Student: The target is a nuclear transport factor 2 family protein: MTVVHPAQPAEARATGTESAESSESTVRRYYDLVDSGDVAGLVSLFTPDATYHRPGYRPMVGHEAMTSFYSGERVIKEGRHTLDTVVEHGARIAVHGEFNGVLRDESTVSLRFADFFQVAGDGRFSRRDTFFFAPLV

The starting binder is a nanobody, numbered sequentially along its chain: EVQLVESGGGVVQPGGSLRLSCAASGFLLDADALSWVRQAPGKGPEWVSSILIRNGKTMYADSVKGRFTISRDNSKNTLYLQMNSLRPEDTALYYCAKDDLVDGGSDRSSQGTLVTVSS

This is the structural model for those sequences.
């Protein structure tokens, strides 16, 4: 049994360890799960009491509320998030990116967004705040 | 707080018409899109129609094209669905929802209004 170091030994030998699943990596995986429509997967990245705040909605609290939100019938047929910038500072991650979507009539939409994530001690998100680059008036 | 209240449902014979309303209270209808969704007895939900808020573009499921018209009246904070040439297969609980283009979410907190088409 070798002495276990966080960066070196047998646990680190397992590709995709918890340290290789950094908070940035988890955020990128979140958007991949959203884009693929994997609702159970994306919800599992949040703590059971996590909150999601976005314009036009009351805050969503917990896995049940998030699952309901992501499971609805929608005007958008498919979409993709492209991350431009991911900034990590402590337990906070800020994201700036672009969403490109295809509507059910095959027309397209594009929108810039920003997200702020709070990361809990177990590596899951405890909070997500979403902002859109769009005029109010 | 935000409430959506549907009305205008009822019993109608095939070939008839109904106009559904979805009134918003406590807020402006400022979602990315507004949608009508229906759920027939014993079936899953089915998207019916949407209107994009910013440019007014409308979209319809193939099963209702040419028969249904979605519209809104900003002065009354109200979404409408004009349903013409109704068929028995249009029988369902109809509800409106806010629809979000980014991140794939929708808000389905409304009760709905029942439409029954029978001879």
């Amino acid at each position: 049994m070798t002495v276990v170091h966080p960066a070196q030994p047998a646990e680190a030998r397992a590709t995709g360890t918890e340290s290789a699943e950094s908070s940035e990596s988890t955020v990128r995986r979140y958007y991949d799960l959203v884009d693929s429509g994997d609702v159970a997967g994306l919800v599992s990245l949040f703590t059971p009491d996590a909150t999601y705040h976005r314009p036009g909605y009351r805050p969503m609290v917990g896995h049940e509320a998030m699952t309901s939100f992501y499971s609805g019938e929608r005007v958008i047929k498919e979409g993709r998030h492209t991350l431009d910038t991911v900034v990590e500072h402590g337990a906070r991650i800020a994201v700036h990116g672009e969403f490109n979507g295809v509507l059910r009539d095959e027309s397209t939409v594009s929108l810039r967004f920003a997200d702020f994530f709070q990361v809990a001690g177990d590596g899951r998100f405890s909070r997500r705040d979403t902002f859109f680059f769009a005029p109010l008036v | 707080e935000v409430q959506l209240v549907e009305s205008g449902g009822g019993v109608v014979q095939p070939g008839g018409s109904l106009r559904l309303s979805c009134a918003a209270s406590g807020f402006l209808l400022d979602a990315d899109a507004l949608s009508w969704v229906r759920q027939a007895p014993g079936k899953g939900p089915e998207w019916v129609s949407s209107i994009l808020i910013r440019n007014g573009k409308t979209m319809y499921a193939d099963s209702v094209k040419g028969r249904f018209t979605i519209s809104r009246d900003n002065s009354k904070n109200t979404l409408y669905l004009q349903m013409n040439s109704l068929r028995p297969e249009d029988t369902a609980l109809y509800y409106c929802a806010k629809d979000d283009l980014v991140d794939g979410g929708s808000d389905r907190s409304s009760q709905g209004t029942l439409v029954t088409v029978s001879s």

Where do they meet?

Tutor: The structures and binding effects discussed here are all computed, with none measured. The binder's long loop, around residues 98 to 107, lies against target helices and strands. There the target offers hydrophobic residues, including Ile76, Phe99, Leu111 and Phe132, alongside positively charged Arg54, Arg74 and Arg128. Binder Ser50, Leu52 and Met59 cover a patch around target Val75 and Leu103.

Student: What does Lys98→Leu do in the binder?

Tutor: Predicted binding is about the same, so the starting design stays. Lysine hydrogen-bonds to the backbone of target Gly56, while leucine finds no lasting partner, suggesting that this bond is dispensable.

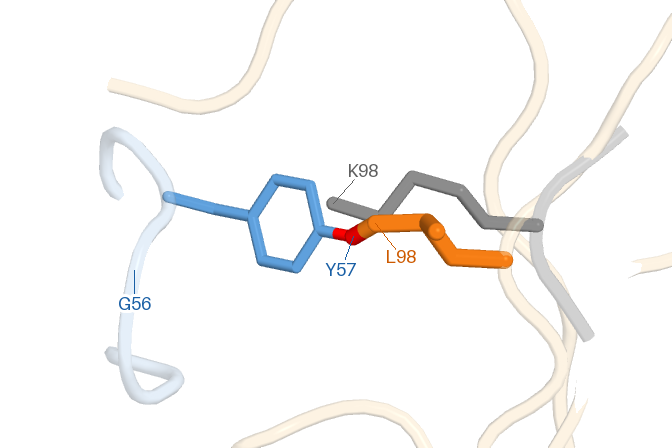
Lys98→Leu beside target Gly56 and Tyr57, with the old side chain gray, the new one orange and target residues blue. Each close-up shows one of several predicted models, with close polar atoms joined by dashes; a bond that most other predictions lack is treated as absent in the text.

Student: And Lys57→Arg together with Ser106→Thr?

Tutor: This variant ranks better and becomes the current lead. Arginine keeps the salt bridge to target Asp105 and rests against target Ser107, where lysine made a hydrogen bond. Serine only grazed the target, whereas Thr106 meets target Gly72 and forms a backbone-to-backbone hydrogen bond with target Phe69. Binder Leu29 also reaches target Phe132. Neither substitution can be credited alone.

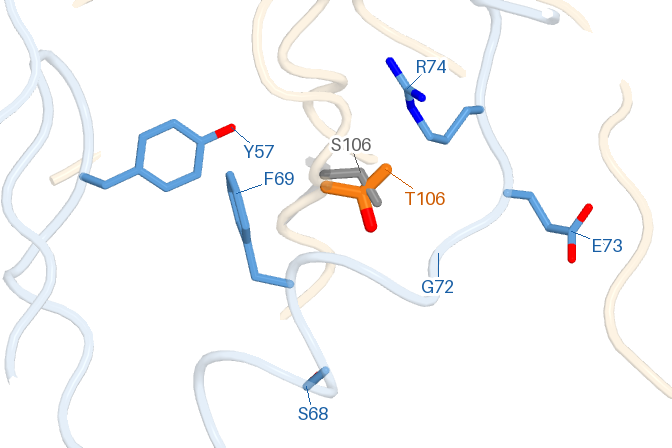
Ser106→Thr near target Phe69 and Gly72.

Student: What about Gly105→Asp?

Tutor: It is predicted to impair binding greatly. Glycine lightly brushes target Phe69, Tyr70 and Arg74; with aspartate, no reliable binding arrangement emerges. There may be little room for a side chain.

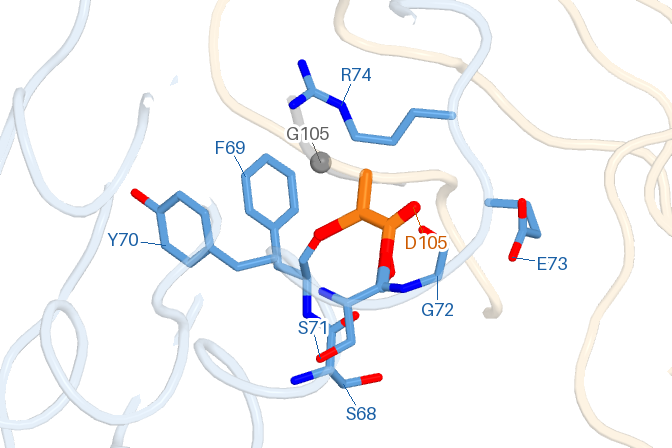
Gly105→Asp near target Phe69, Tyr70 and Arg74.

Student: How does Asp103→Tyr fare?

Tutor: It ranks far worse. Aspartate hydrogen-bonds to target Tyr52 and Tyr70 and pairs with target Arg54 and Arg128. The tyrosine variant cannot be placed confidently, so crowding by the ring is only a possible explanation.

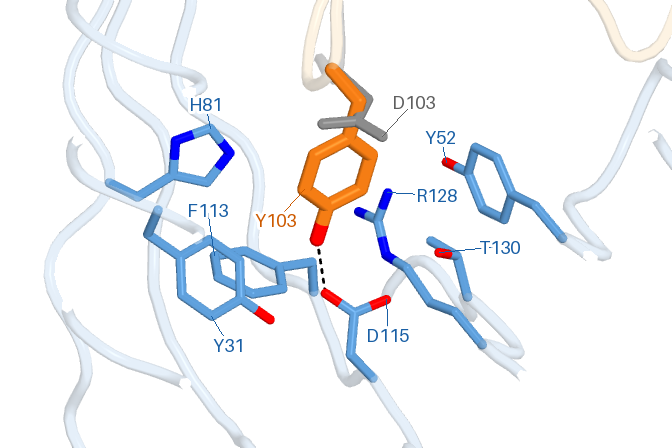
Asp103→Tyr near target Tyr52, His81 and Arg128.

Student: And Val102→Ala?

Tutor: Predicted binding is stronger, and alanine joins the current lead. It retains valine's contacts with target Phe99, Leu111 and Phe132, and its backbone hydrogen-bonds to target His81. Binder Asp107 gains a salt bridge to target Arg54, although binder Asp103 loses target Tyr70. The smaller residue may let this version of the loop settle differently.

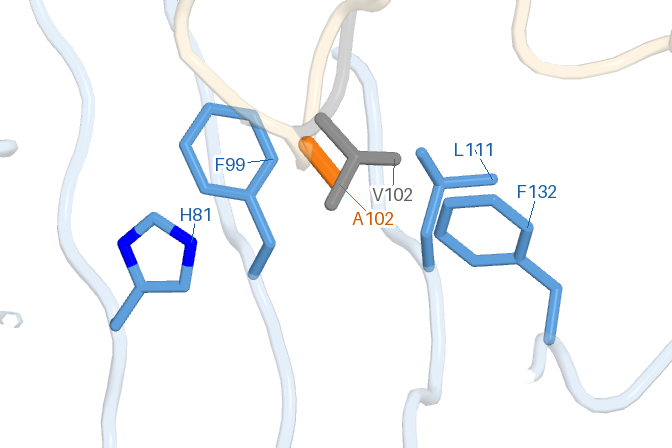
Val102→Ala among target His81, Phe99, Leu111 and Phe132.

Student: What happens with Ser50→Phe plus Arg57→Gln?

Tutor: The pair ranks far worse. In the current lead, Ser50 sits against target Val75, and Arg57 bonds to target Asp105 and Ser107. The variant has no trustworthy modelled placement, and added bulk cannot be separated from lost charge as the cause.

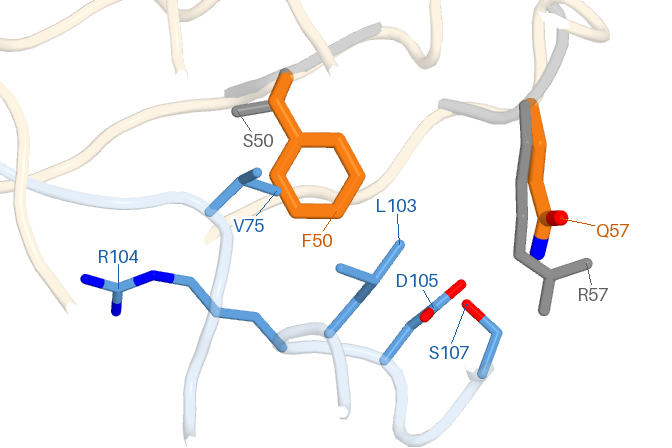
Ser50→Phe and Arg57→Gln laid onto the earlier design's pose, near target Val75, Asp105 and Ser107.

Student: What about Gly105→Gln?

Tutor: Predicted binding is much weaker. Glutamine leans on target Tyr70, which glycine only skimmed, but binder Val2 loses target Tyr57 and binder Asp100 loses target Phe69. Accommodating the side chain seems to disturb other contacts.

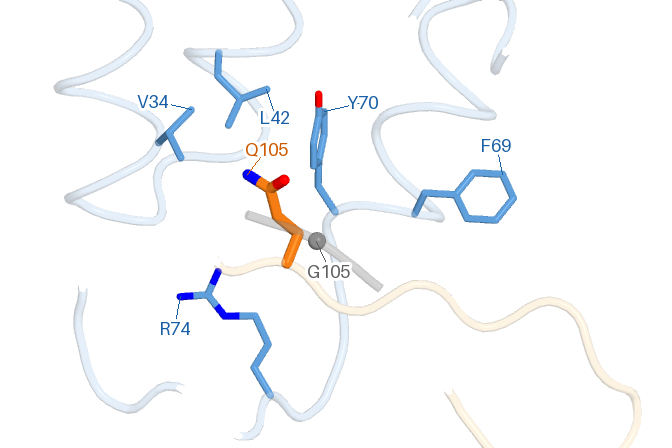
Gly105→Gln near target Phe69, Tyr70 and Arg74.

Student: And Asp103→Gly?

Tutor: This is predicted to improve binding and is carried forward. Aspartate's hydrogen bond to target Tyr52 and contacts with target Phe69 and Phe132 give way to a backbone hydrogen bond to target Arg128. Binder Ala31 gains target Phe132, and binder Leu101 gains target Leu111. Taken with the tyrosine result, this suggests that small size matters more here than charge.

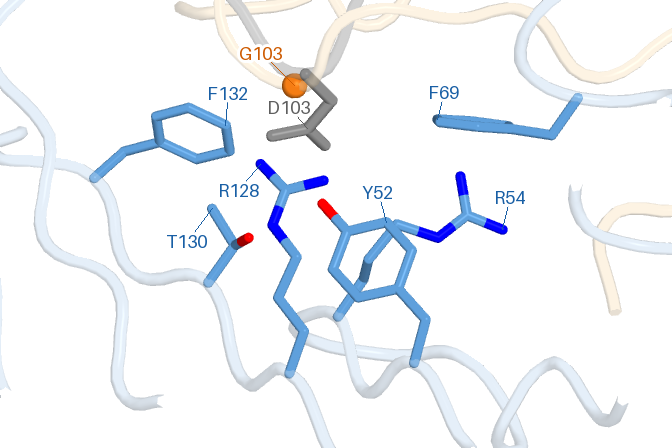
Asp103→Gly near target Tyr52, Arg128 and Phe132.

Student: How about Phe27→Leu with Gly105→Tyr?

Tutor: That variant ranks far worse. The backbone of binder Phe27 hydrogen-bonds to target Tyr57 in the current lead, but the new complex is too uncertain to read contacts from. This pair alone cannot show which substitution is responsible.

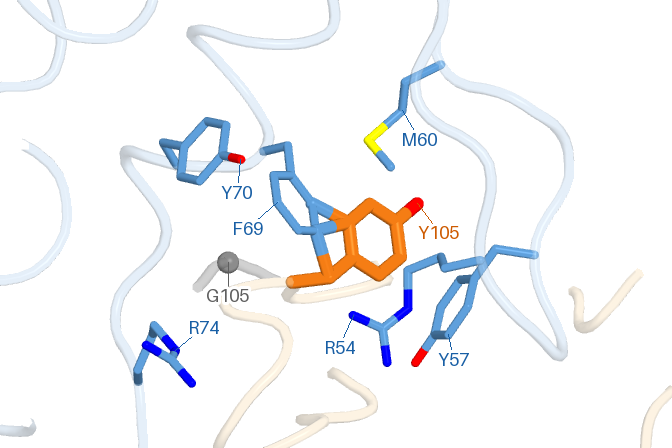
Gly105→Tyr near target Tyr57, Phe69 and Tyr70.

Student: What does Arg57→Asn do?

Tutor: Predicted binding hardly changes, and arginine stays. The shorter, neutral asparagine gives up the bonds to target Asp105 and Ser107 without replacing them. They apparently contribute little, perhaps because water competes for these polar groups.

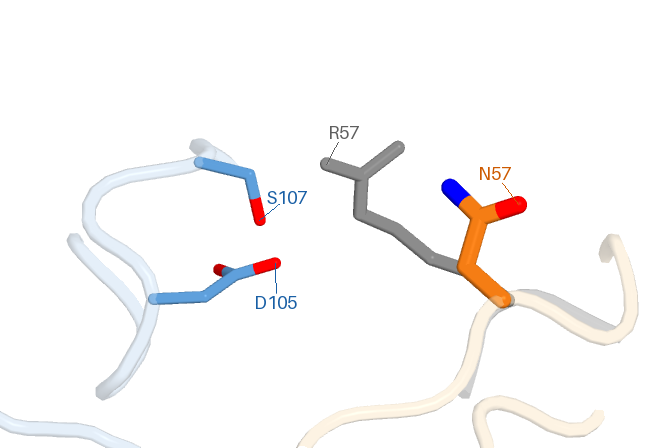
Arg57→Asn beside target Asp105 and Ser107.

Student: And Gly105→Tyr by itself?

Tutor: It is predicted to impair binding severely, so it could account for the result with Phe27→Leu. Unlike glycine, the ring presses against target Tyr52, Tyr57, Met60, Phe69 and Tyr70. Despite these and other gains, binder Asp99 loses packing against target Val75, and binder Asp100 against target Phe69. The added contacts may come at the expense of the loop's fit.

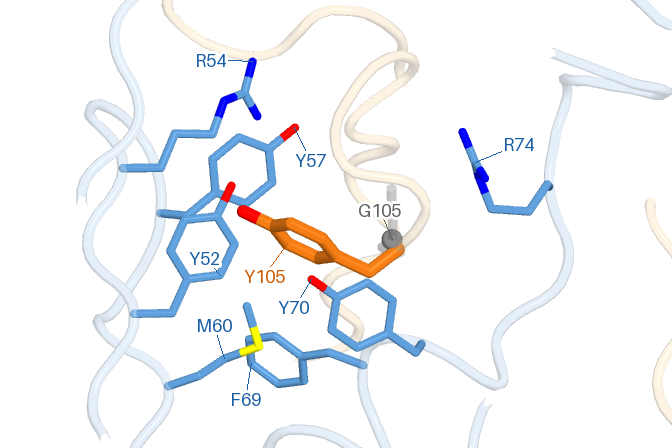
Gly105→Tyr among target Tyr52, Tyr57, Met60, Phe69 and Tyr70.

Student: What about Asp107→Met?

Tutor: It ranks about level, so aspartate remains. Methionine trades the salt bridge to target Arg54 for packing against that residue and target Tyr57, while keeping target Phe69. The two kinds of interaction may roughly balance.

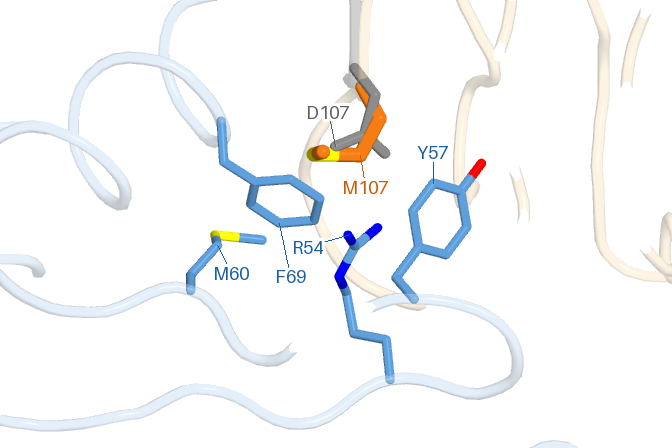
Asp107→Met near target Arg54, Tyr57 and Phe69.

Student: And Leu101→Asn?

Tutor: Predicted binding is weaker. Both residues touch target Ile76 and make a backbone hydrogen bond to target Arg74, but asparagine contacts target Phe99 in place of Leu111. A polar amide probably suits this oily surface less well than leucine does.

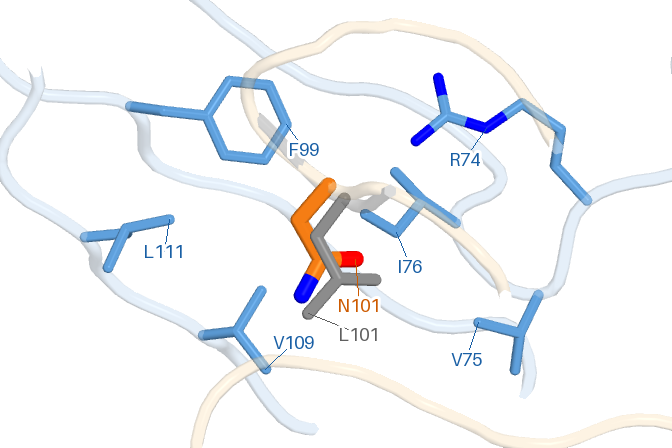
Leu101→Asn near target Ile76, Phe99 and Leu111.

Student: How does Ala102→Phe compare?

Tutor: It ranks far worse. The ring reaches beyond alanine's partners to target Phe113, Thr130 and Phe132, but the backbone bond to target His81 disappears. The binder shifts, and its Leu29 and Ala31 lose target Phe132. The pocket appears too small to take a ring without displacing the binder.

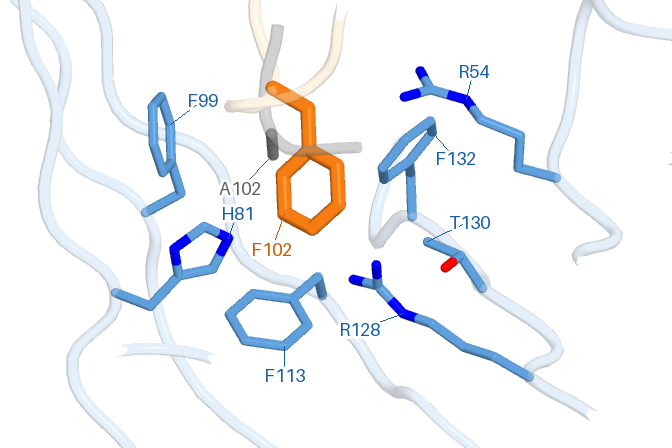
Ala102→Phe among target His81, Phe99, Phe113 and Phe132.

Student: What about Ala33→Leu?

Tutor: The substitution is predicted to impair binding. Leucine rests on target Val75, which alanine scarcely reached. However, binder Asp99 loses its hydrogen bond to that residue's backbone, and binder Leu52 loses target Leu103. These losses may outweigh the contacts gained at binder positions 101 and 102.

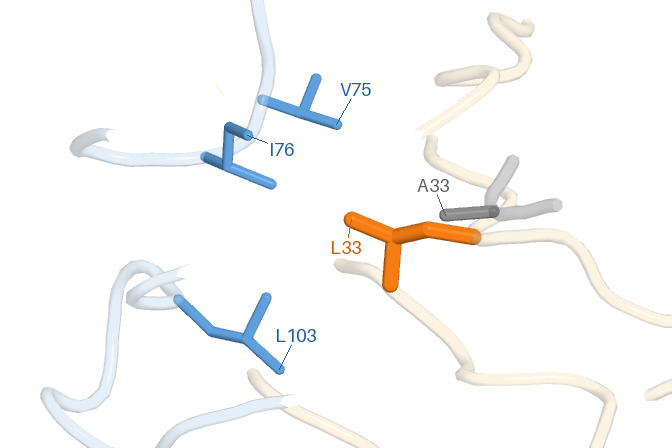
Ala33→Leu near target Val75, Ile76 and Leu103.

Student: And the reversal, Ala102→Val?

Tutor: Predicted binding is essentially unchanged, and alanine is kept. Valine preserves the backbone bond to target His81 and adds target Phe113 and Phe132. Alanine's earlier advantage may therefore depend on context: the neighboring binder residue 103 is now glycine, which could give valine more freedom.

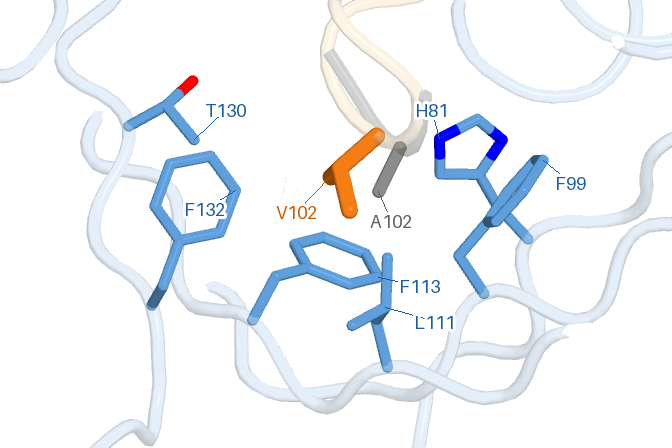
Ala102→Val among target His81, Phe99, Phe113 and Phe132.

Student: What does Asp100→Tyr do?

Tutor: The variant ranks worse. Tyrosine keeps target Phe69 and makes a backbone hydrogen bond to target Arg74, but forfeits the salt bridge to target Arg54. Binder Leu29 and Ala31 also lose target Phe132. Both lost charge and extra bulk could contribute.

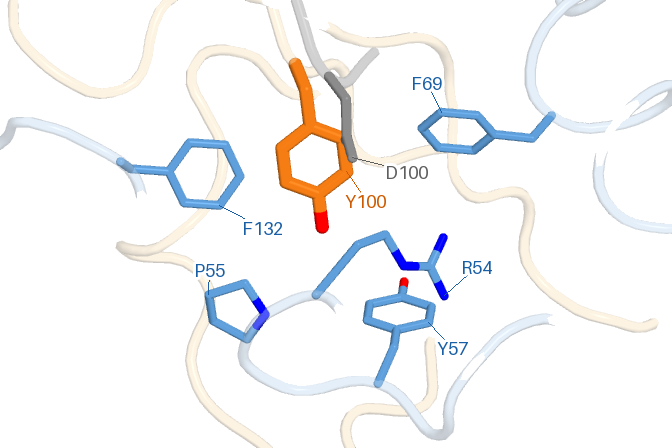
Asp100→Tyr near target Arg54, Phe69 and Phe132.

Student: And Asp99→Tyr?

Tutor: Weaker binding is predicted. Aspartate forms a salt bridge with target Arg74 and hydrogen-bonds to the backbone of target Val75. Tyrosine lies against both and target Ile76 but makes neither bond, and binder Leu101 loses its backbone bond to target Arg74. Packing seems a poor replacement for this polar network.

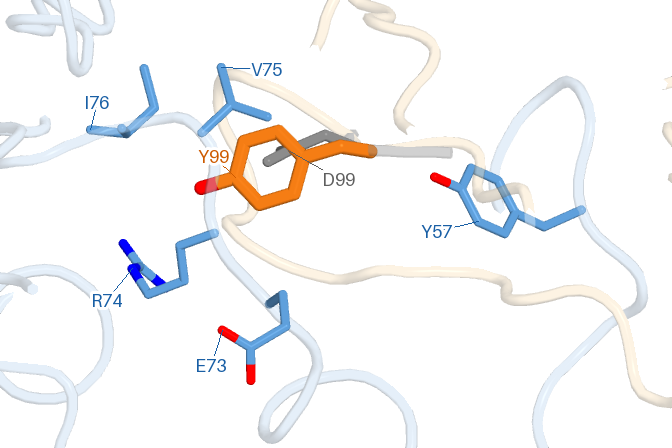
Asp99→Tyr beside target Arg74, Val75 and Ile76.

Student: Which design ranks best overall?

Tutor: The one carrying Lys57→Arg, Val102→Ala, Asp103→Gly and Ser106→Thr, with a confidently modelled interface and far stronger predicted binding than the start: EVQLVESGGGVVQPGGSLRLSCAASGFLLDADALSWVRQAPGKGPEWVSSILIRNGRTMYADSVKGRFTISRDNSKNTLYLQMNSLRPEDTALYYCAKDDLAGGGTDRSSQGTLVTVSS

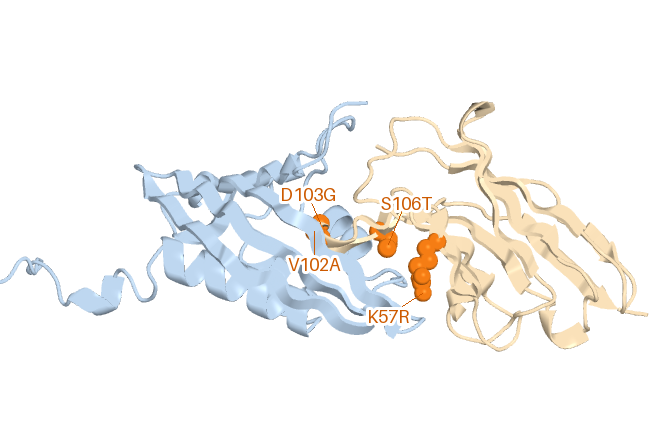
The final complex, with the target pale blue, the binder pale orange and side chains that differ from the start as orange spheres.

Student: So what does this target want from a binder?

Tutor: The predictions favor a compact loop at binder positions 99 to 106. They favor aspartates at 99 and 100, facing target Arg74 and Arg54, then hydrophobic leucine at 101 and alanine or valine at 102 against the target's oily pocket. Glycine is preferred at binder 103, whose backbone reaches target Arg128, and especially at 105, where every replacement tried ranks far worse. Binder Thr106 adds a backbone bond, though its benefit is not isolated.

Binder positions 57, 98 and 107 each tolerate a change of chemistry. The predictions argue against aromatic rings at 99, 100, 102, 103 and 105, a polar amide at 101 and extra bulk at 33, even where these create new contacts.